Client: The target is the DUF2188 domain-containing protein from Bradyrhizobium, possibly just one domain of it: MAEITHFIALSYDRTDGELVPGRQSKCASPAAAIEHAKHLWKTFGHAGAAAIVRTGHPETKTTVLRTYGMVPNDLKQEPPPAPPFQ

The starting binder is a nanobody, numbered sequentially along its chain: EVQLVESGGGVVQPGGSLRLSCAASGSISNIDVMAWYRQAPGKQRELVALITDGGQILSADSVKGRFTISRVNAKDTVYLQMNSLRPEDTALYYCYMAGEVGDKLKEYWGQGTLVTVSS

In silico complex, binder last:
């Protein structure tokens, strides 16, 4: 009951030859995340996109639902740090 | 019209086993996700287990080691093998599928099948 599930769509773009993650979008369901990832790739033209689910407490786990285009091989690793403030 | 048809629910003693089945009765071009959710009385619906087209599996911590999700793509069918059942597993179990119909990603829910774990 303390476990939290997040469905997320991610975009990826190539910057100086490297595949760099973009913004994350929280979605209400697996279908919503997959559809949003498809739009990020096909409609907005990102180099790649992924629909994922993150779950677990205390350990967060990432499961890939679907990918489009170019995505990193290590999507299941800890998510990258928050965008630079920073 | 796509309908998900669940079966396999029932009443079982603690420690017992049940196998839930769910099949799509229409045409879905590609089913990206099959899953089982459950809702106990007075609680919010929660994800129990999920399996992707590529075979990746996610299970809730509360059911790991006891429940196993599987799918047979040729039959558009998903299963949930439930072992070592406990009273807290009592719930209405819903089948979920997300797949393409035409150019659109659609999601479908079953009507639910009741699982009661009681002496």
């Amino acid at each position: 009951m303390a476990e939290i599930t997040h469905f997320i769509a991610l975009s990826y773009d190539r910057t100086d030859g490297e595949l760099v993650p973009g913004r994350q979008s929280k979605c209400a369901s697996p279908a919503a995340a997959i559809e949003h990832a498809k739009h990020l790739w096909k409609t907005f033209g990102h180099a790649g996109a992924a629909a994922i689910v993150r779950t677990g407490h205390p350990e967060t786990k990432t499961t890939v639902l679907r990918t489009y285009g170019m995505v990193p091989n290590d999507l299941k690793q800890e998510p990258p740090p928050a965008p630079p403030f920073q | 019209e796509v309908q998900l048809v669940e079966s396999g629910g029932g009443v079982v003693q603690p420690g017992g086993s049940l196998r839930l089945s769910c099949a799509a009765s229409g045409s879905i071009s590609n089913i990206d996700v099959m899953a089982w959710y459950r809702q106990a009385p007075g609680k919010q619906r929660e994800l129990v287990a999920l399996i992707t087209d590529g075979g990746q599996i996610l299970s809730a911590d509360s059911v790991k080691g006891r429940f196993t999700i599987s799918r047979v793509n040729a039959k558009d069918t998903v299963y949930l093998q439930m072992n070592s059942l406990r009273p807290e597993d009592t719930a209405l179990y819903y089948c979920y599928m997300a797949g393409e119909v035409g150019d659109k990603l659609k999601e479908y829910w079953g009507q639910g099948t009741l699982v009661t774990v009681s002496s």

Where do they meet?

Consultant: CDR1 and CDR3 meet the target helix carrying P30, A31, I34, E35 and K38, while CDR2 covers target strand residues V53, T55 and L65. Binder D32 forms a salt bridge with target R66. All structures and outcomes here are computed, not measured.

Client: The first trial is L105I, in CDR3. The leucine rests against target A31, I34 and E35.

Consultant: The modelled interface improves, making this the current lead. Isoleucine keeps those contacts and adds a backbone hydrogen bond to E35, while binder V33 reaches target L65. Branching nearer the backbone may seat the loop better.

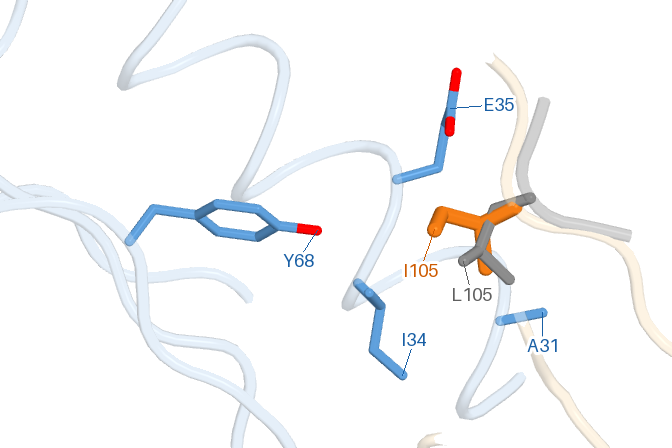
L105I beside target A31, I34 and E35, with the old side chain gray, the new one orange and target residues blue. These views use one predicted model apiece and draw its polar contacts as dashes; only those that persist from model to model count as bonds in the text.

Client: What about N30W/Y96G/I105V? N30 grazes target R66, I105 lies on the helix, and Y96 covers target P30 and hydrogen-bonds to the A31 backbone.

Consultant: Computed binding goes down sharply. Tryptophan adds little and valine keeps isoleucine's contacts, but glycine loses hold of the target. That loss is a plausible cause, though not isolated.

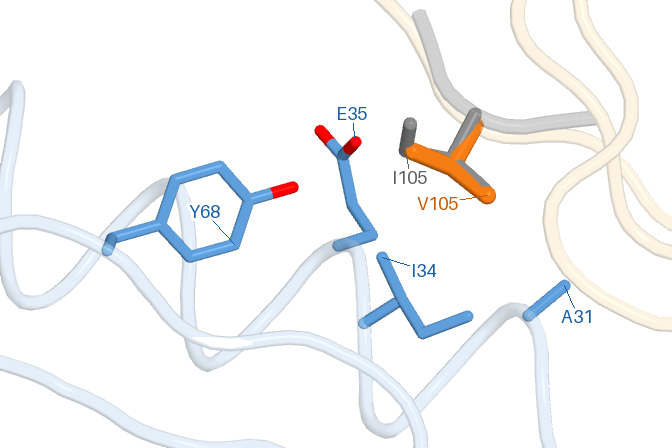
I105V beside target A31, I34 and E35.

Client: And Y96L alone, replacing that tyrosine on target P30 and A31?

Consultant: It is predicted to bind more weakly. Leucine still touches P30 but cannot make the hydrogen bond. Either that or its branched shape could matter.

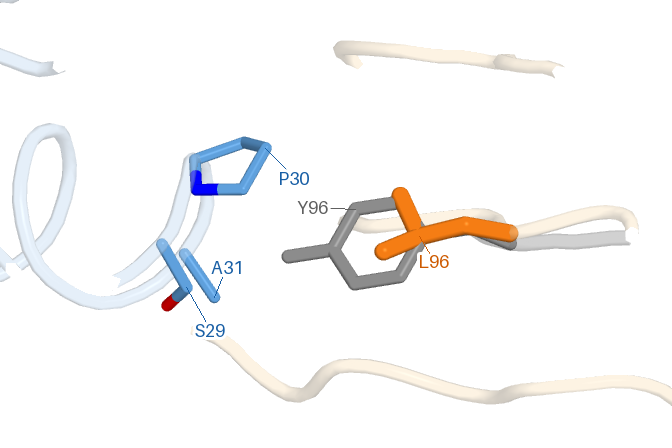
Y96L beside target S29, P30 and A31.

Client: In CDR2, Q56 only brushes target T63, V64 and K76. What does Q56H do?

Consultant: Predicted binding is essentially unchanged, so the current lead stays. Histidine leans on target Q77 and binder D61 pairs with target K61, without evident benefit.

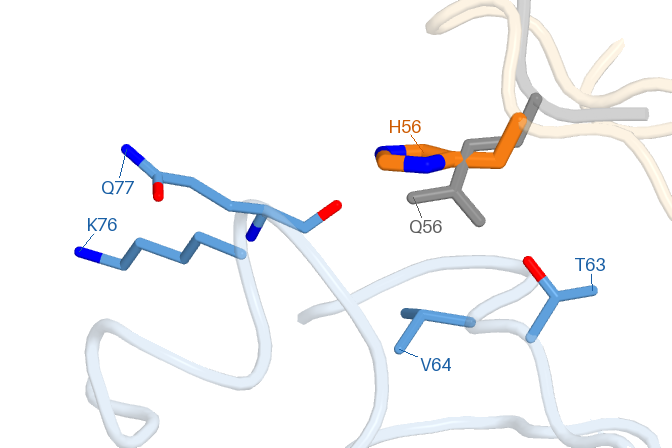
Q56H beside target T63, V64, K76 and Q77.

Client: Take I57Y/Y96L/E107I. I57 skims target K61 and T63, Y96 holds P30 and A31, and E107 touches A31 and hydrogen-bonds to target S29.

Consultant: The calculation strongly disfavors it and finds no reliable placement for the binder. Removing two hydrogen-bonding side chains at the start of the helix may contribute, but there are no contacts to check.

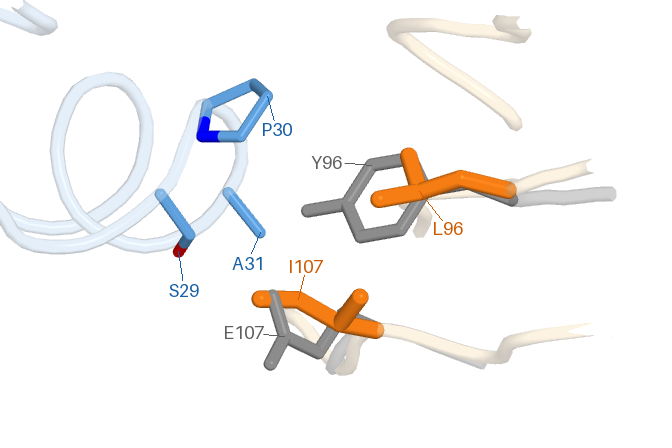
E107I and Y96L with target S29, P30 and A31.

Client: How about Y96F/I105V, trimming the two residues on target P30, A31, I34 and E35?

Consultant: The modelled interface deteriorates greatly. Phenylalanine stays on P30 without the A31 hydrogen bond, and valine retains isoleucine's partners. Losing a hydroxyl and a methyl group together may loosen the fit on the helix.

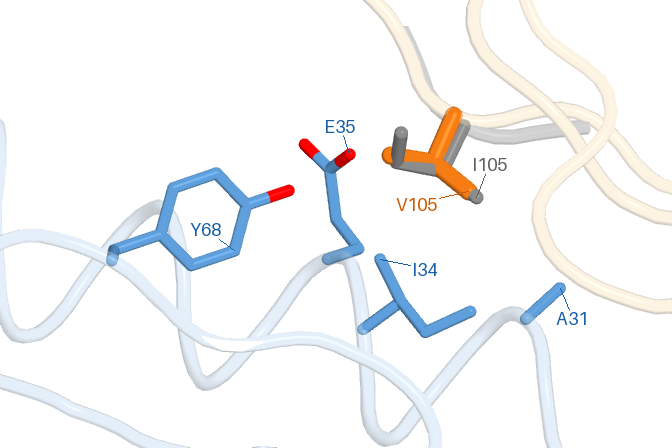
I105V beside target A31, I34 and E35.

Client: Now N30D/V33L/A98S. N30 is marginally near target R66, V33 touches P30 and L65, and A98 sits on A31.

Consultant: Predicted binding is much reduced. Aspartate finds no stable partner, while leucine and serine keep the old ones. The contacts don't explain the drop, though extra bulk or polarity may suit this nonpolar patch poorly.

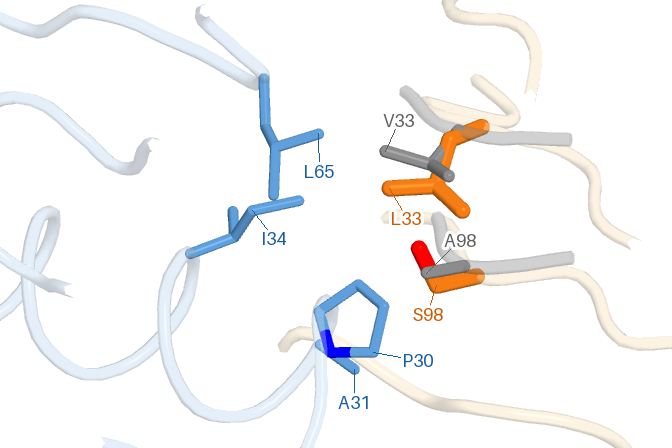
V33L and A98S beside target P30, A31, I34 and L65.

Client: T52 in CDR2 lies against target L65. What happens with T52F?

Consultant: Computed binding falls steeply. The ring reaches target V53 and T63 as well as L65, but binder L50 loses L65. It probably crowds its neighbor off the strand.

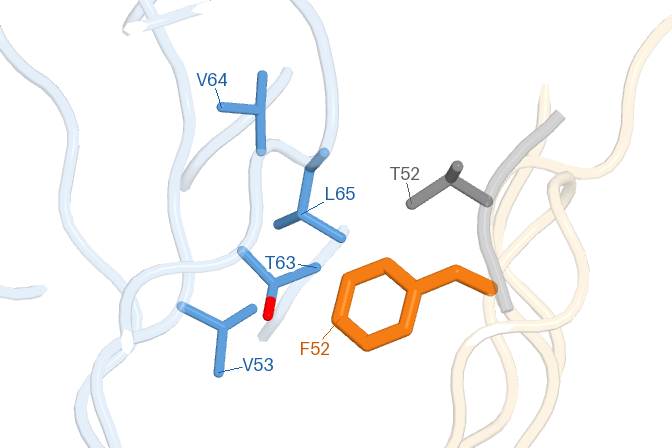
T52F beside target V53, T63 and L65.

Client: Consider D103W/I105S. The D103 backbone hydrogen-bonds to target K38, and I105 covers A31, I34 and E35.

Consultant: This is predicted to bind more weakly. Tryptophan preserves the backbone bond. Serine gains hydrogen bonds to E35 and K38 but leaves A31 and I34, suggesting that polar contacts don't replace nonpolar cover here.

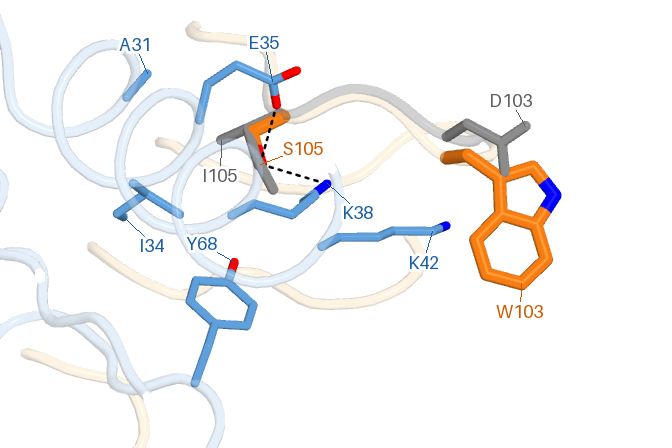
I105S and D103W beside target A31, I34, E35 and K38.

Client: And Q56R/G99A/E107D? Q56 hardly reaches target T63, V64 and K76, G99 has no lasting contact, and E107 meets S29 and A31.

Consultant: Computed binding goes up, and all three mutations enter the current lead. Arginine lies along T63 and V64 and forms a salt bridge with target E78. Aspartate keeps the S29 bond, and A99 makes no steady contact. Binder E100 loses its salt bridge to target K38. Arginine's reach and charge could explain the gain, but the credit can't be divided.

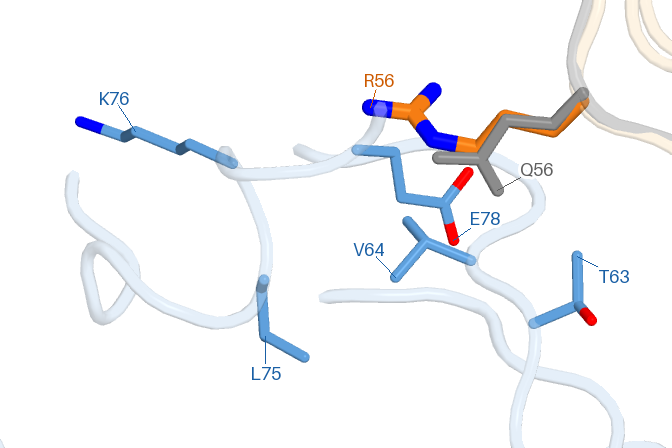
Q56R beside target T63, V64 and E78.

Client: What of G55Y/Y96Q? G55 just grazes target P81, and Y96 still holds P30 and A31.

Consultant: Predicted binding stays about level, so neither is kept. The new tyrosine meets target P80 and P83, while binder R56 loses its salt bridge. Glutamine stays on P30, and binder D107 takes over hydrogen bonding to the A31 backbone. Gains and losses may cancel.

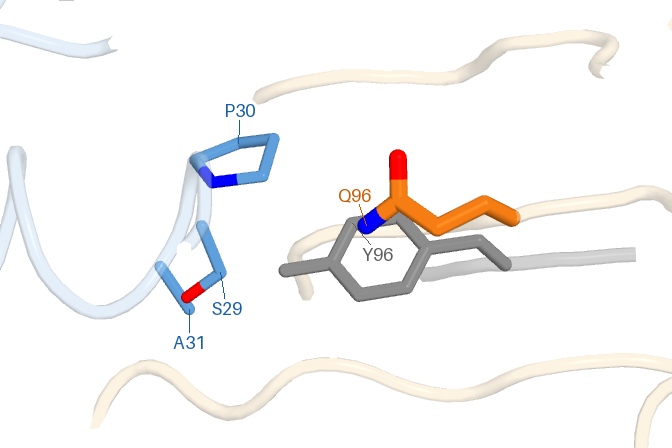
Y96Q beside target S29, P30 and A31.

Client: Next is G54L/L58A. G54 has no regular partner, while L58 rests on target V53, T55 and K61.

Consultant: The calculation favors it, and it becomes the current lead. L54 lightly touches target E78 and P79, and A58 meets T63. In the framework, binder L47 gains target T5 and binder S62 hydrogen-bonds to target E3, although the R56 salt bridge goes. A smaller residue 58 may let the framework settle closer, but neither mutation is tested alone.

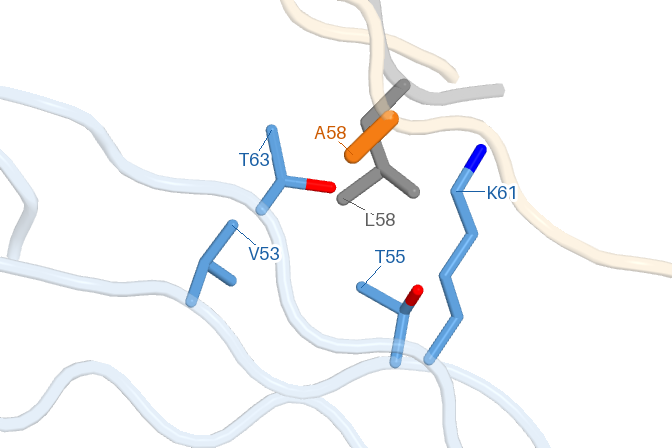
L58A beside target V53, T55, K61 and T63.

Client: Then T52F/I57S/A58L? T52 touches target L65, I57 skims K61 and T63, and A58 sits on T63.

Consultant: Predicted binding is greatly reduced. Phenylalanine and leucine both press on T63, serine has no steady partner, and the new framework contacts with target T5 and E3 are lost. Bulk over the strands again seems unwelcome.

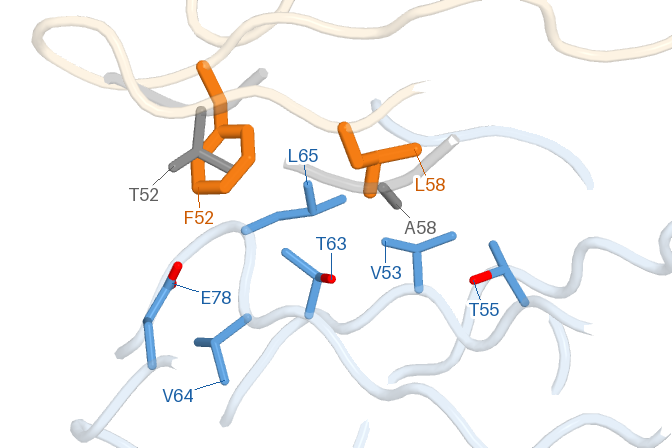
T52F and A58L beside target V53, T63 and L65.

Client: What about Y96M, at the tyrosine on target P30 and A31?

Consultant: Computed binding holds roughly steady, and tyrosine stays. Methionine covers P30 while binder D107 bonds to the A31 backbone. Tyrosine's own bond thus looks dispensable here, perhaps because aspartate can stand in.

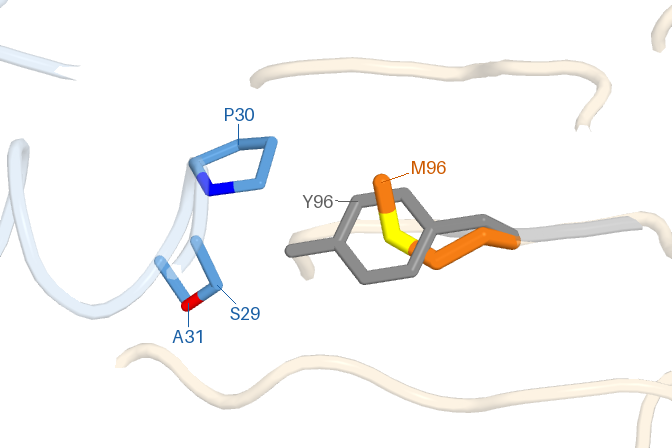
Y96M beside target S29, P30 and A31.

Client: And L50I/Y96F/D103S? L50 lies on target L65, Y96 on P30 and A31, and the D103 backbone bonds to K38.

Consultant: The modelled interface deteriorates. Serine keeps the backbone bond, phenylalanine keeps P30, and binder D107 again bonds to A31. However, I50 only grazes L65 and binder V33 loses P30, so looser nonpolar packing is a likely contributor.

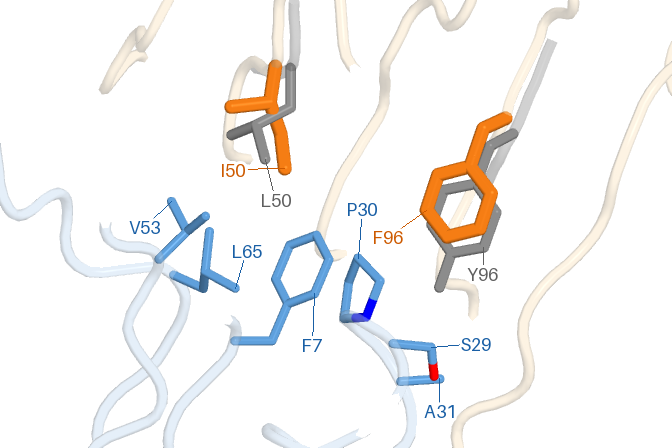
L50I and Y96F beside target F7, P30, A31 and L65.

Client: How does T52M compare with the threonine on target L65?

Consultant: It is predicted to bind more weakly. Methionine touches L65, but binder V33 no longer does. Like phenylalanine, it seems to displace a neighbor from a tight spot.

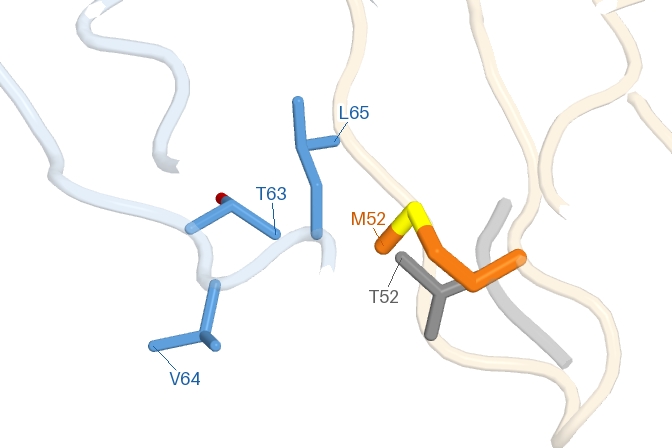
T52M beside target T63, V64 and L65.

Client: V33 spans target P30 and L65. What does V33H give?

Consultant: Computed binding goes down heavily. Histidine leaves L65 and only brushes P30, A31 and I34, while binder D32 loses target I34. A larger, polar ring probably fits badly between helix and strand.

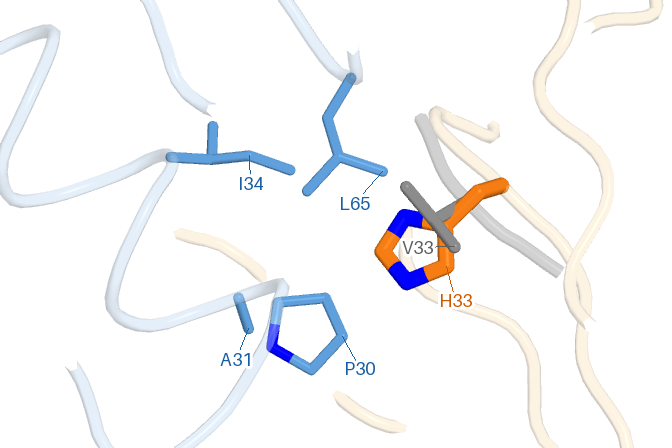
V33H beside target P30, A31, I34 and L65.

Client: Which design is best overall?

Consultant: The one carrying G54L/Q56R/L58A/G99A/L105I/E107D, predicted to bind far more tightly than the start, with a confidently modelled interface: EVQLVESGGGVVQPGGSLRLSCAASGSISNIDVMAWYRQAPGKQRELVALITDLGRIASADSVKGRFTISRVNAKDTVYLQMNSLRPEDTALYYCYMAAEVGDKIKDYWGQGTLVTVSS

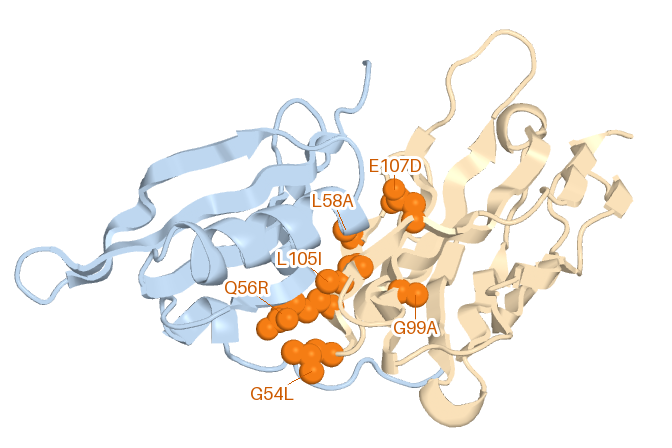
The final complex, with the target pale blue, the binder pale orange and side chains that differ from the start as orange spheres.

Client: So what does this target want from a binder?

Consultant: The predictions favor close nonpolar packing around target P30 and L65, supplied by binder V33, L50 and a small residue such as threonine at 52. On the helix, they favor isoleucine at binder 105 and tyrosine at 96, with methionine tolerated when D107 is present. The best design also has alanines at 58 and 98.

Its polar contacts surround that core. Binder D32 pairs with target R66, D107 bonds to target S29, and the D103 backbone bonds to target K38. Binder R56 reaches the backbone of target L75 and Q77, and binder D61 and S62 bond to target E3.

The predictions argue against bulk at binder 52 and histidine at 33, and, less certainly, against glycine, leucine or phenylalanine at 96 and smaller residues at 105. Added contacts are not favored when they push neighboring side chains off the target.